A lone histidine, set in a helix among largely nonpolar neighbors, is the most distinctive residue of the site on the target, an SseB family protein from Nocardioides. The binder is an antibody Fv. All structures and binding effects described here are computed, and experiments would be needed to confirm them.

Target sequence: MIRDNAVLRSEIQLVHAGVADGESLVESLRRSELLVPSAADGAPLTTELDGVLWVLAFTSEQALAVYADARGAVTRSTYFLTLPGSLLQDVALPALGRPGGIAVDLGSAFPMLFPAAEPVVEAVA

Starting Fv: VH: EVQLVESGGGLVQPGGSLRLSCAASGFTFNVYSDHWVRQAPGKGLEWVASIILGSGTTYYADSVKGRFTISADTSKNTAYLQMNSLRAEDTAVYYCARSLIGYQYRREYWGQGTLVTVSS VL: DIQMTQSPSSLSASVGDRVTITCRASQSISNYLAWYQQKPGKAPKLLIYSASRLQSGVPSRFSGSRSGTDFTLTISSLQPEDFATYYCQQDRSNPLTFGQGTKVEIK

Modelled complex:
Amino acid sequence: MIRDNAVLRSEIQLVHAGVADGESLVESLRRSELLVPSAADGAPLTTELDGVLWVLAFTSEQALAVYADARGAVTRSTYFLTLPGSLLQDVALPALGRPGGIAVDLGSAFPMLFPAAEPVVEAVA
Amino acid sequence: EVQLVESGGGLVQPGGSLRLSCAASGFTFNVYSDHWVRQAPGKGLEWVASIILGSGTTYYADSVKGRFTISADTSKNTAYLQMNSLRAEDTAVYYCARSLIGYQYRREYWGQGTLVTVSS
Amino acid sequence: DIQMTQSPSSLSASVGDRVTITCRASQSISNYLAWYQQKPGKAPKLLIYSASRLQSGVPSRFSGSRSGTDFTLTISSLQPEDFATYYCQQDRSNPLTFGQGTKVEIK
Repeated sequence: MIRDNAVLRSEIQLVHAGVADGESLVESLRRSELLVPSAADGAPLTTELDGVLWVLAFTSEQALAVYADARGAVTRSTYFLTLPGSLLQDVALPALGRPGGIAVDLGSAFPMLFPAAEPVVEAVA
Repeated sequence: EVQLVESGGGLVQPGGSLRLSCAASGFTFNVYSDHWVRQAPGKGLEWVASIILGSGTTYYADSVKGRFTISADTSKNTAYLQMNSLRAEDTAVYYCARSLIGYQYRREYWGQGTLVTVSS
Repeated sequence: DIQMTQSPSSLSASVGDRVTITCRASQSISNYLAWYQQKPGKAPKLLIYSASRLQSGVPSRFSGSRSGTDFTLTISSLQPEDFATYYCQQDRSNPLTFGQGTKVEIK
């Protein structure tokens, strides 16, 4: 169920507008059921921004479509899962083995990045 | 690695106009906000304007509202500050900055600054 | 508008000293406060965001804290490279506002 996504989207928009402080964003993320594009082996798709791997997550099929159109990265054969944000934070991010985060609605008008609580500083590659 | 380079500063008469540019390197997904911050000689920092690249939402300091316009061209990865009706008190070094839009997470990049002098 | 009042406006200190700079917001800003360091002729550098979170690459001798609307930047053992001007900045609401700055000078 993605009913809690509307709350998360609204809170992100209010933060962008400068009228909310976003204190409830992490709790809303954790309770939100997110669309997570995945490879055939079930691994979430990521993109790298500024040395951090960002797990891609979307609050709606419309937001996912915006990303896919902009990138061409999501094909008809791309599998997606509906996962709670808590699973992404508690399981998917630690499994990356390098500094990570969750990018919500990347490519849309109202994206939000949620870094891992204590990102690991990687050695210079 | 994100690098920012400002350009467009110079000497201009009161009432004149200038357009500052802030060229960013690297790819962007409209996940940033861009800012202009100025510093008059010997003075502190003053925020001037911001743009949220995803939504296009803009904000201005009261001292520049109606005279300055911030914009961005995401295809060129460049932000602009159009400055009209310039006054002597607008004389400053103008910095551009780029910040990630993240929950309790801030990665910020600054340019070197460009000097704007408004003098007869 | 949210006013940020920094104190002191300047201070003199020796290498190894503990330095404390304070910033008071005119209203609640939660933890939406940043500290910047600026050296002459250079752009500001972000040290601390969200009141207490160190930016990557910032030495651990820098720390930030909050008590209500009072915020503190602490340098536990001042180093030669720490002589600079420091600014607080709130990012809770527009217009974004800076404190007037604190110049840290060598004694």

Binder residues are marked HC (heavy chain) or LC (light chain) and numbered sequentially along each chain, not by an antibody scheme. Unmarked residues belong to the target. The starting Fv, the initial running best, cannot be placed reliably on the target.

The first design, HC I52A/G102S, is expected to be a stronger binder and becomes the running best. A defined pose emerges, with HC Ala52 (CDR-H2) grazing His16 and HC Ser102 (CDR-H3) resting against Leu113. The smaller alanine may make room for the histidine, and serine may steady the loop, but their effects cannot be separated.

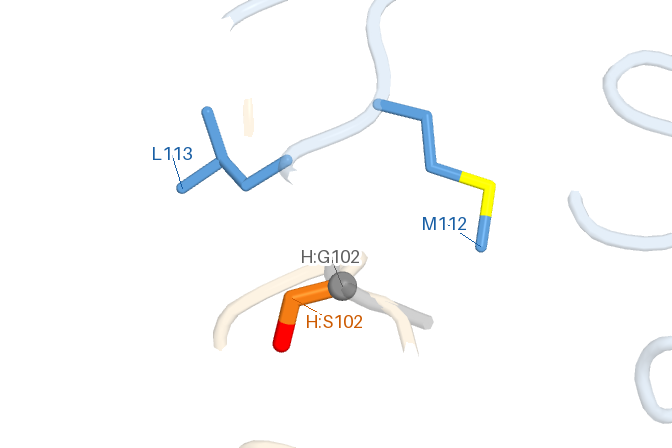
HC G102S beside Met112 and Leu113, with the old side chain in gray, the new one in orange and target residues in blue. These views use one predicted model apiece and draw its polar contacts as dashes; only those that persist from model to model count as bonds in the text.

With LC R92G/N94K in CDR-L3, predicted affinity falls sharply, and the pair is dropped. LC Arg92 lies against Ala20 and shares a backbone hydrogen bond with it, while LC Asn94 skims Gly18. The mutant has no dependable pose, perhaps because glycine removes packing and loosens the loop.

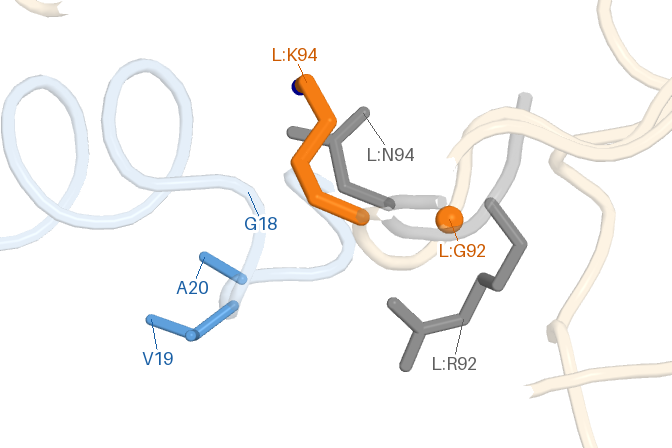
LC R92G/N94K near Gly18, Val19 and Ala20.

HC T57L raises predicted affinity and is carried forward. The CDR-H2 threonine only brushes His16, whereas leucine packs against it. A longer nonpolar side chain plausibly covers the ring better.

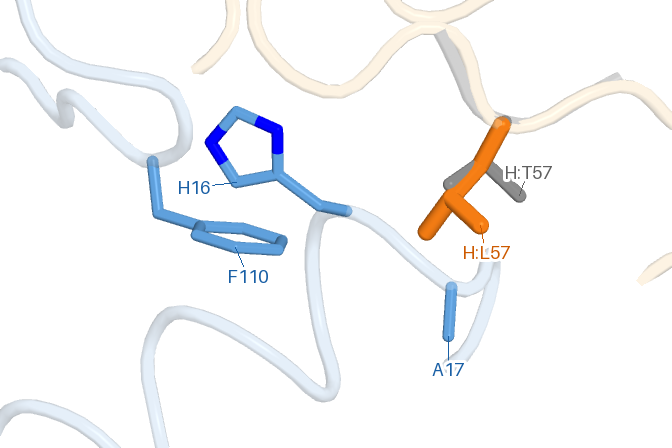
HC T57L with His16, Ala17 and Phe110.

HC I101M, in CDR-H3, is expected to be a much weaker binder, so the running best stands. Methionine keeps isoleucine's packing against His16 and its backbone hydrogen bond to Leu113, and HC Tyr109 gains contact with Asp50. These contacts do not explain the loss.

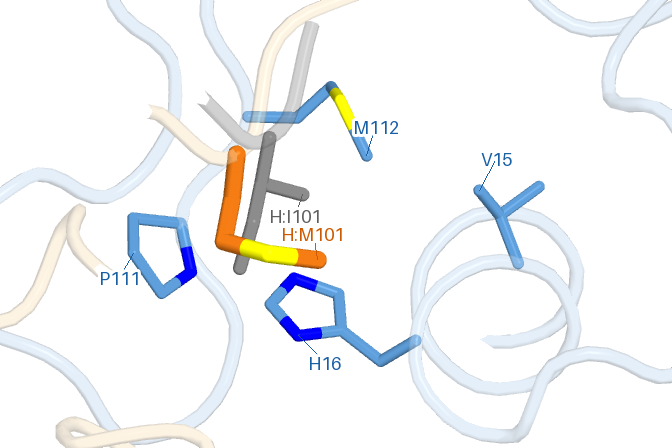
HC I101M among Val15, His16, Pro111 and Met112.

For HC Y103P, predicted affinity falls steeply, and the mutation is set aside. The CDR-H3 tyrosine lies against Asp21, Leu25, Val26 and Phe114 and makes a backbone hydrogen bond to Leu113. With proline, the pose becomes uncertain. Proline is smaller and has no backbone NH, which this version of the loop may not accommodate.

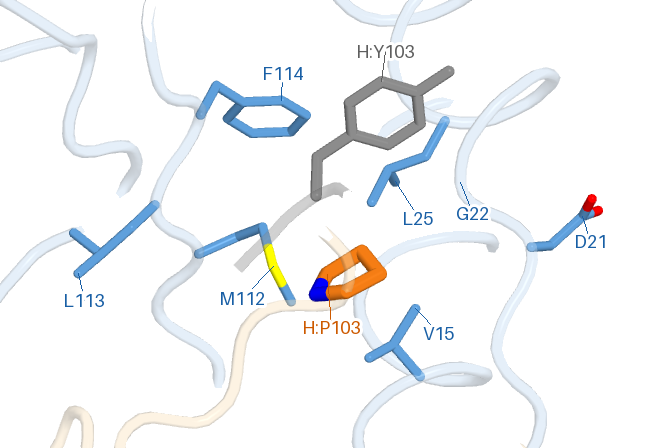
HC Y103P with Asp21, Gly22, Leu25, Leu113 and Phe114.

HC Y59F/Y103D is expected to bind far more weakly and is discarded. HC Tyr59 (CDR-H2) rests on Ala17 and hydrogen-bonds to its backbone, presumably through the hydroxyl that phenylalanine lacks. HC Asp103 would bring a negative charge to a mostly nonpolar patch beside Asp21, a likely reason that no reliable pose remains, though neither mutation is tested alone.

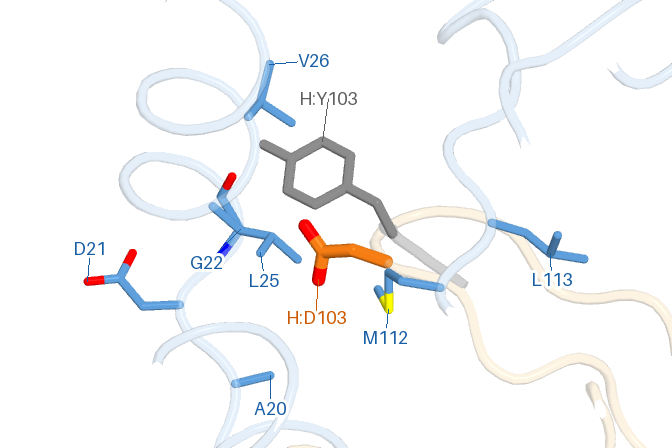
HC Y103D near Asp21, Leu25, Val26 and Leu113.

With HC I101M/Y103P/Y105Q, predicted affinity rises, giving a new running best. HC Met101 keeps its contacts with His16 and Leu113 and now reaches Met112. HC Pro103 gives up tyrosine's bond to Leu113 but nestles against Gly22, Leu25, Val26 and Phe114. HC Gln105 trades packing against Pro115 for a faint contact with Val15.

Elsewhere, HC Leu100 meets Trp54, and hydrogen bonds form from HC Ser55 to His16 and from LC Tyr32 to the Gly22 backbone. HC Phe29 and HC Ser102 lose their packing against Leu106 and Leu113, respectively. Since I101M and Y103P are each unfavorable alone, the CDR-H3 mutations appear to work together, perhaps by reseating the loop.

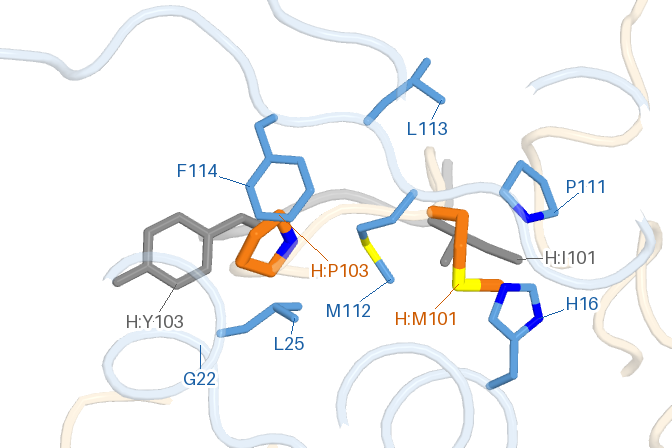
HC I101M/Y103P with His16, Gly22, Leu25, Met112, Leu113 and Phe114.

LC D91Y lowers predicted affinity greatly and is not kept. Aspartate and tyrosine at this CDR-L3 position both merely graze Ala20, but LC Tyr32 loses its packing against Gly22. The bulky ring may disturb neighboring loops in this background.

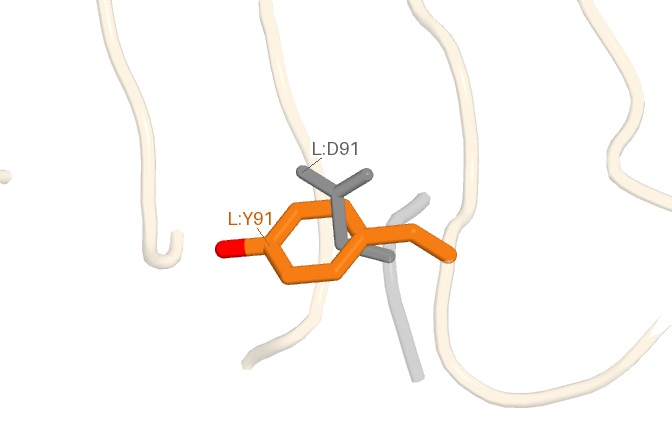
LC D91Y, with no target residue close enough to be drawn.

HC Q104R/Q105Y is expected to be a far weaker binder, leaving the running best in place. The glutamines make only glancing contact with Gly22 and Val15, yet replacing them leaves the pose unresolved. The returning tyrosine may clash with a loop containing HC Pro103, although arginine could equally be responsible.

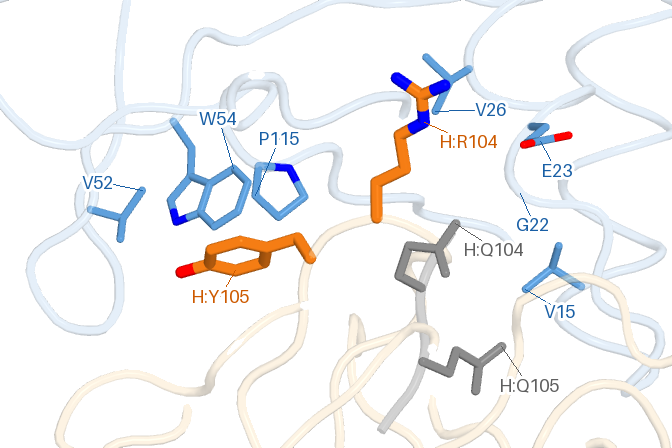
HC Q104R/Q105Y laid onto the earlier design's pose, near Val15, Gly22, Glu23, Trp54 and Pro115.

Under HC F29G/S55G/M101I, predicted affinity falls heavily, and the design is dropped. HC Phe29 (CDR-H1) only skims Thr47 and Leu106, but HC Ser55 (CDR-H2) hydrogen-bonds to His16 and the Ala109 backbone and sits against Phe110. HC Met101 spans His16 and Met112. The mutant has no trustworthy pose, which could reflect the lost serine hydroxyl, looser loops or the return to isoleucine.

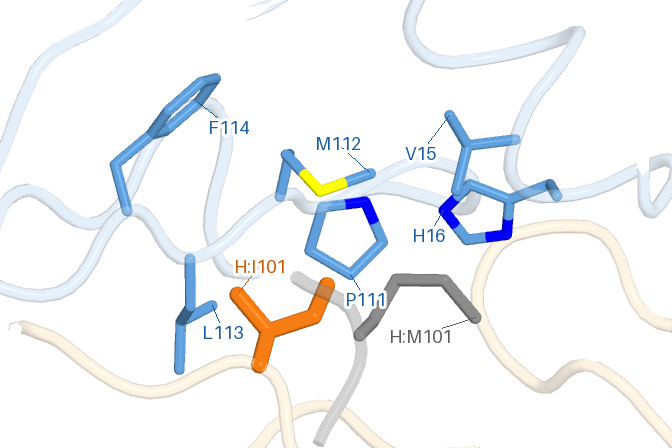
HC M101I laid onto the earlier design's pose, among His16, Met112, Leu113 and Phe114.

HC F29Y/M101Q with LC Y49R is expected to be a weaker binder and is not adopted. HC Tyr29 gains packing and a hydrogen bond with Arg71, and framework residue LC Arg49 turns a hydrogen bond with Glu118 into a salt bridge. HC Gln101 keeps the His16 and Leu113 contacts but loses Met112, while HC Ser55 loses its bond to His16. The peripheral polar gains apparently do not offset these central losses.

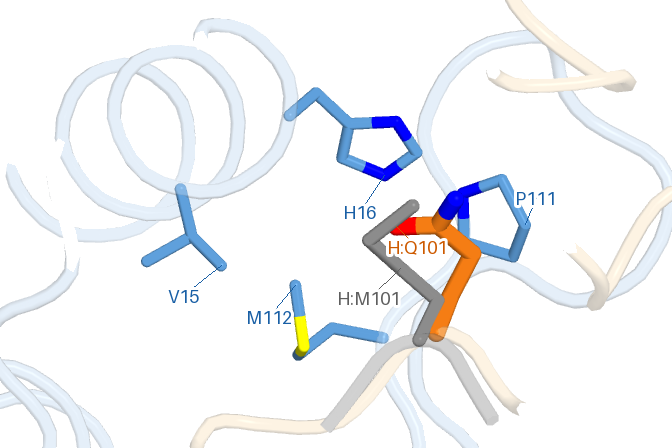
HC M101Q with Val15, His16, Pro111 and Met112.

Predicted affinity falls a long way with HC G54F/L57Y, so the running best is unchanged. In CDR-H2, HC Gly54 sits just within reach of Ala109, and HC Leu57 covers His16. With aromatic rings at both positions, the Fv cannot be placed reliably, suggesting crowding or a need for glycine's backbone freedom.

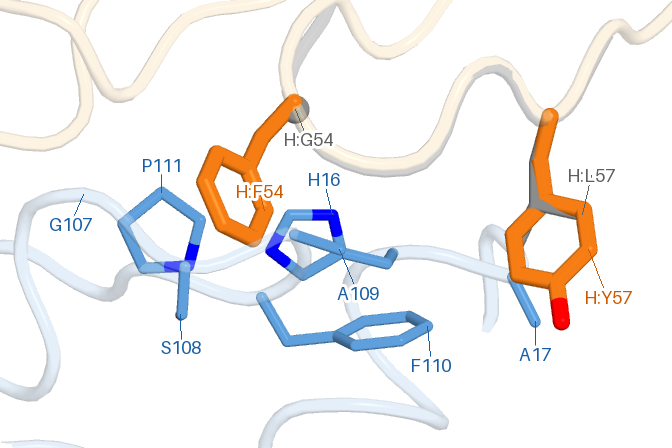
HC G54F/L57Y laid onto the earlier design's pose, beside His16, Ala17, Ala109 and Phe110.

HC V31I/Y59V is expected to be a stronger binder and takes over as the running best. In CDR-H1, valine contacts Pro111 and Leu113, whereas the longer HC Ile31 lies between Leu49 and Leu113. HC Val59 only brushes Ala17 and Gly18, so tyrosine's hydrogen bond seems dispensable. HC Phe29 settles against Leu106 and Gly107, and HC Ser55 against His16, while LC Tyr32 and LC Arg92 let go of Ala20. Better nonpolar packing may explain the gain, though neither mutation is isolated.

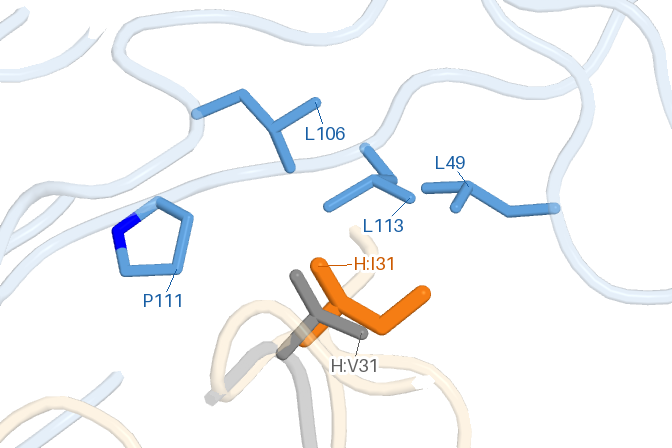
HC V31I with Leu49, Leu106, Pro111 and Leu113.

With HC I31V/M101V, predicted affinity falls sharply, and both are discarded. HC Val31 returns from Leu49 to Pro111. HC Val101 only grazes His16, Met112 and Leu113, losing the backbone hydrogen bond. The pose shifts, and HC Ser55, HC Leu100 and HC Pro103 lose packing against His16, Trp54 and Val26, respectively. Valine is probably too short for HC position 101.

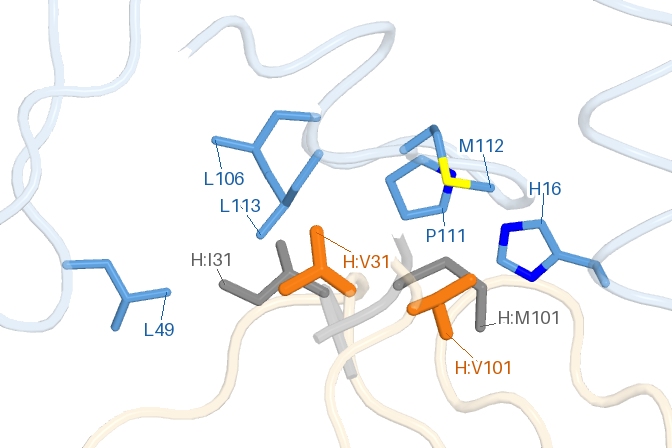
HC I31V/M101V with His16, Leu49, Pro111, Met112 and Leu113.

HC R107I with LC D91Y/N94L leaves predicted affinity about level, and the running best is retained. HC position 107 (CDR-H3) and LC position 91 make no persistent target contact before or after. LC Leu94 replaces a hydrogen bond to the Gly18 backbone with packing, and HC Phe29 loses Gly107. The earlier cost of LC D91Y thus appears to depend on context.

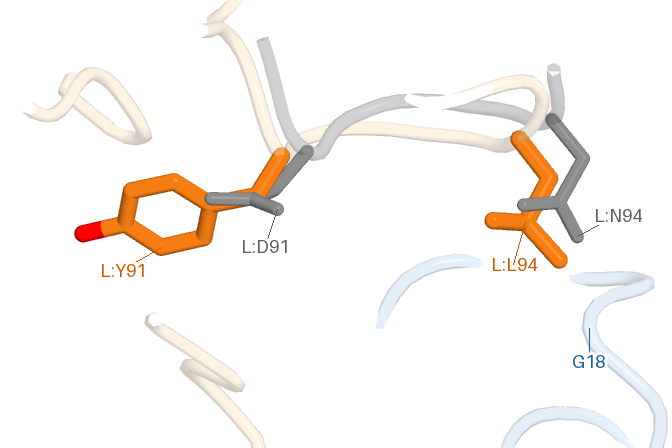
LC D91Y/N94L near Gly18.

The best design overall carries HC V31I/I52A/T57L/Y59V/I101M/G102S/Y103P/Y105Q and an unchanged LC. It has a confidently modelled interface and is expected to be a far stronger binder than the starting Fv.

Final Fv: VH: EVQLVESGGGLVQPGGSLRLSCAASGFTFNIYSDHWVRQAPGKGLEWVASIALGSGLTVYADSVKGRFTISADTSKNTAYLQMNSLRAEDTAVYYCARSLMSPQQRREYWGQGTLVTVSS VL: DIQMTQSPSSLSASVGDRVTITCRASQSISNYLAWYQQKPGKAPKLLIYSASRLQSGVPSRFSGSRSGTDFTLTISSLQPEDFATYYCQQDRSNPLTFGQGTKVEIK

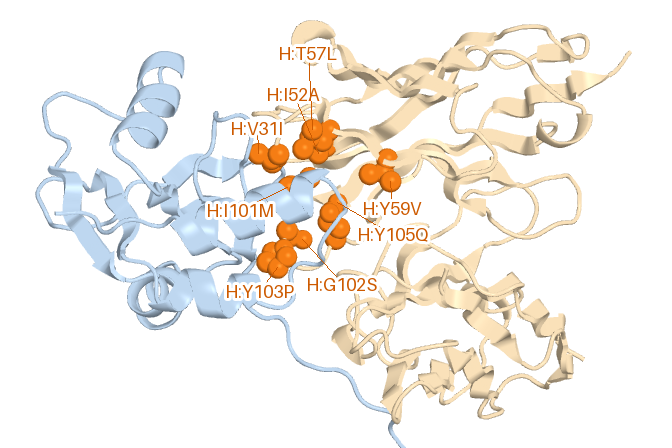
The final complex, with the target in pale blue, the binder in pale orange and side chains that differ from the start as orange spheres.

The predictions favor a close, mainly nonpolar fit around His16 and the strand from Met112 to Phe114. His16 is surrounded by small HC Ala52, hydrogen-bonding HC Ser55, and the longer nonpolar HC Leu57 and HC Met101. HC Met101 also covers Met112 and bonds to the Leu113 backbone, while HC Pro103 fits against Leu25, Val26 and Phe114. These two are favored only when introduced together with HC Gln105. HC Phe29, HC Ile31 and HC Leu100 extend the nonpolar surface to Leu106, Leu49 and Trp54.

The acidic rim is matched by polar and basic side chains. HC Tyr32 hydrogen-bonds to Asp50, LC Tyr49 to Glu118 and LC Tyr32 to the Gly22 and Glu23 backbone, while LC Arg92 forms salt bridges with Asp21 and Glu23. Judging from combined mutations, the predictions disfavor a short or polar side chain at HC 101, aspartate at HC 103, paired aromatics at HC 54 and 57, and glycine in place of HC Ser55 or LC Arg92.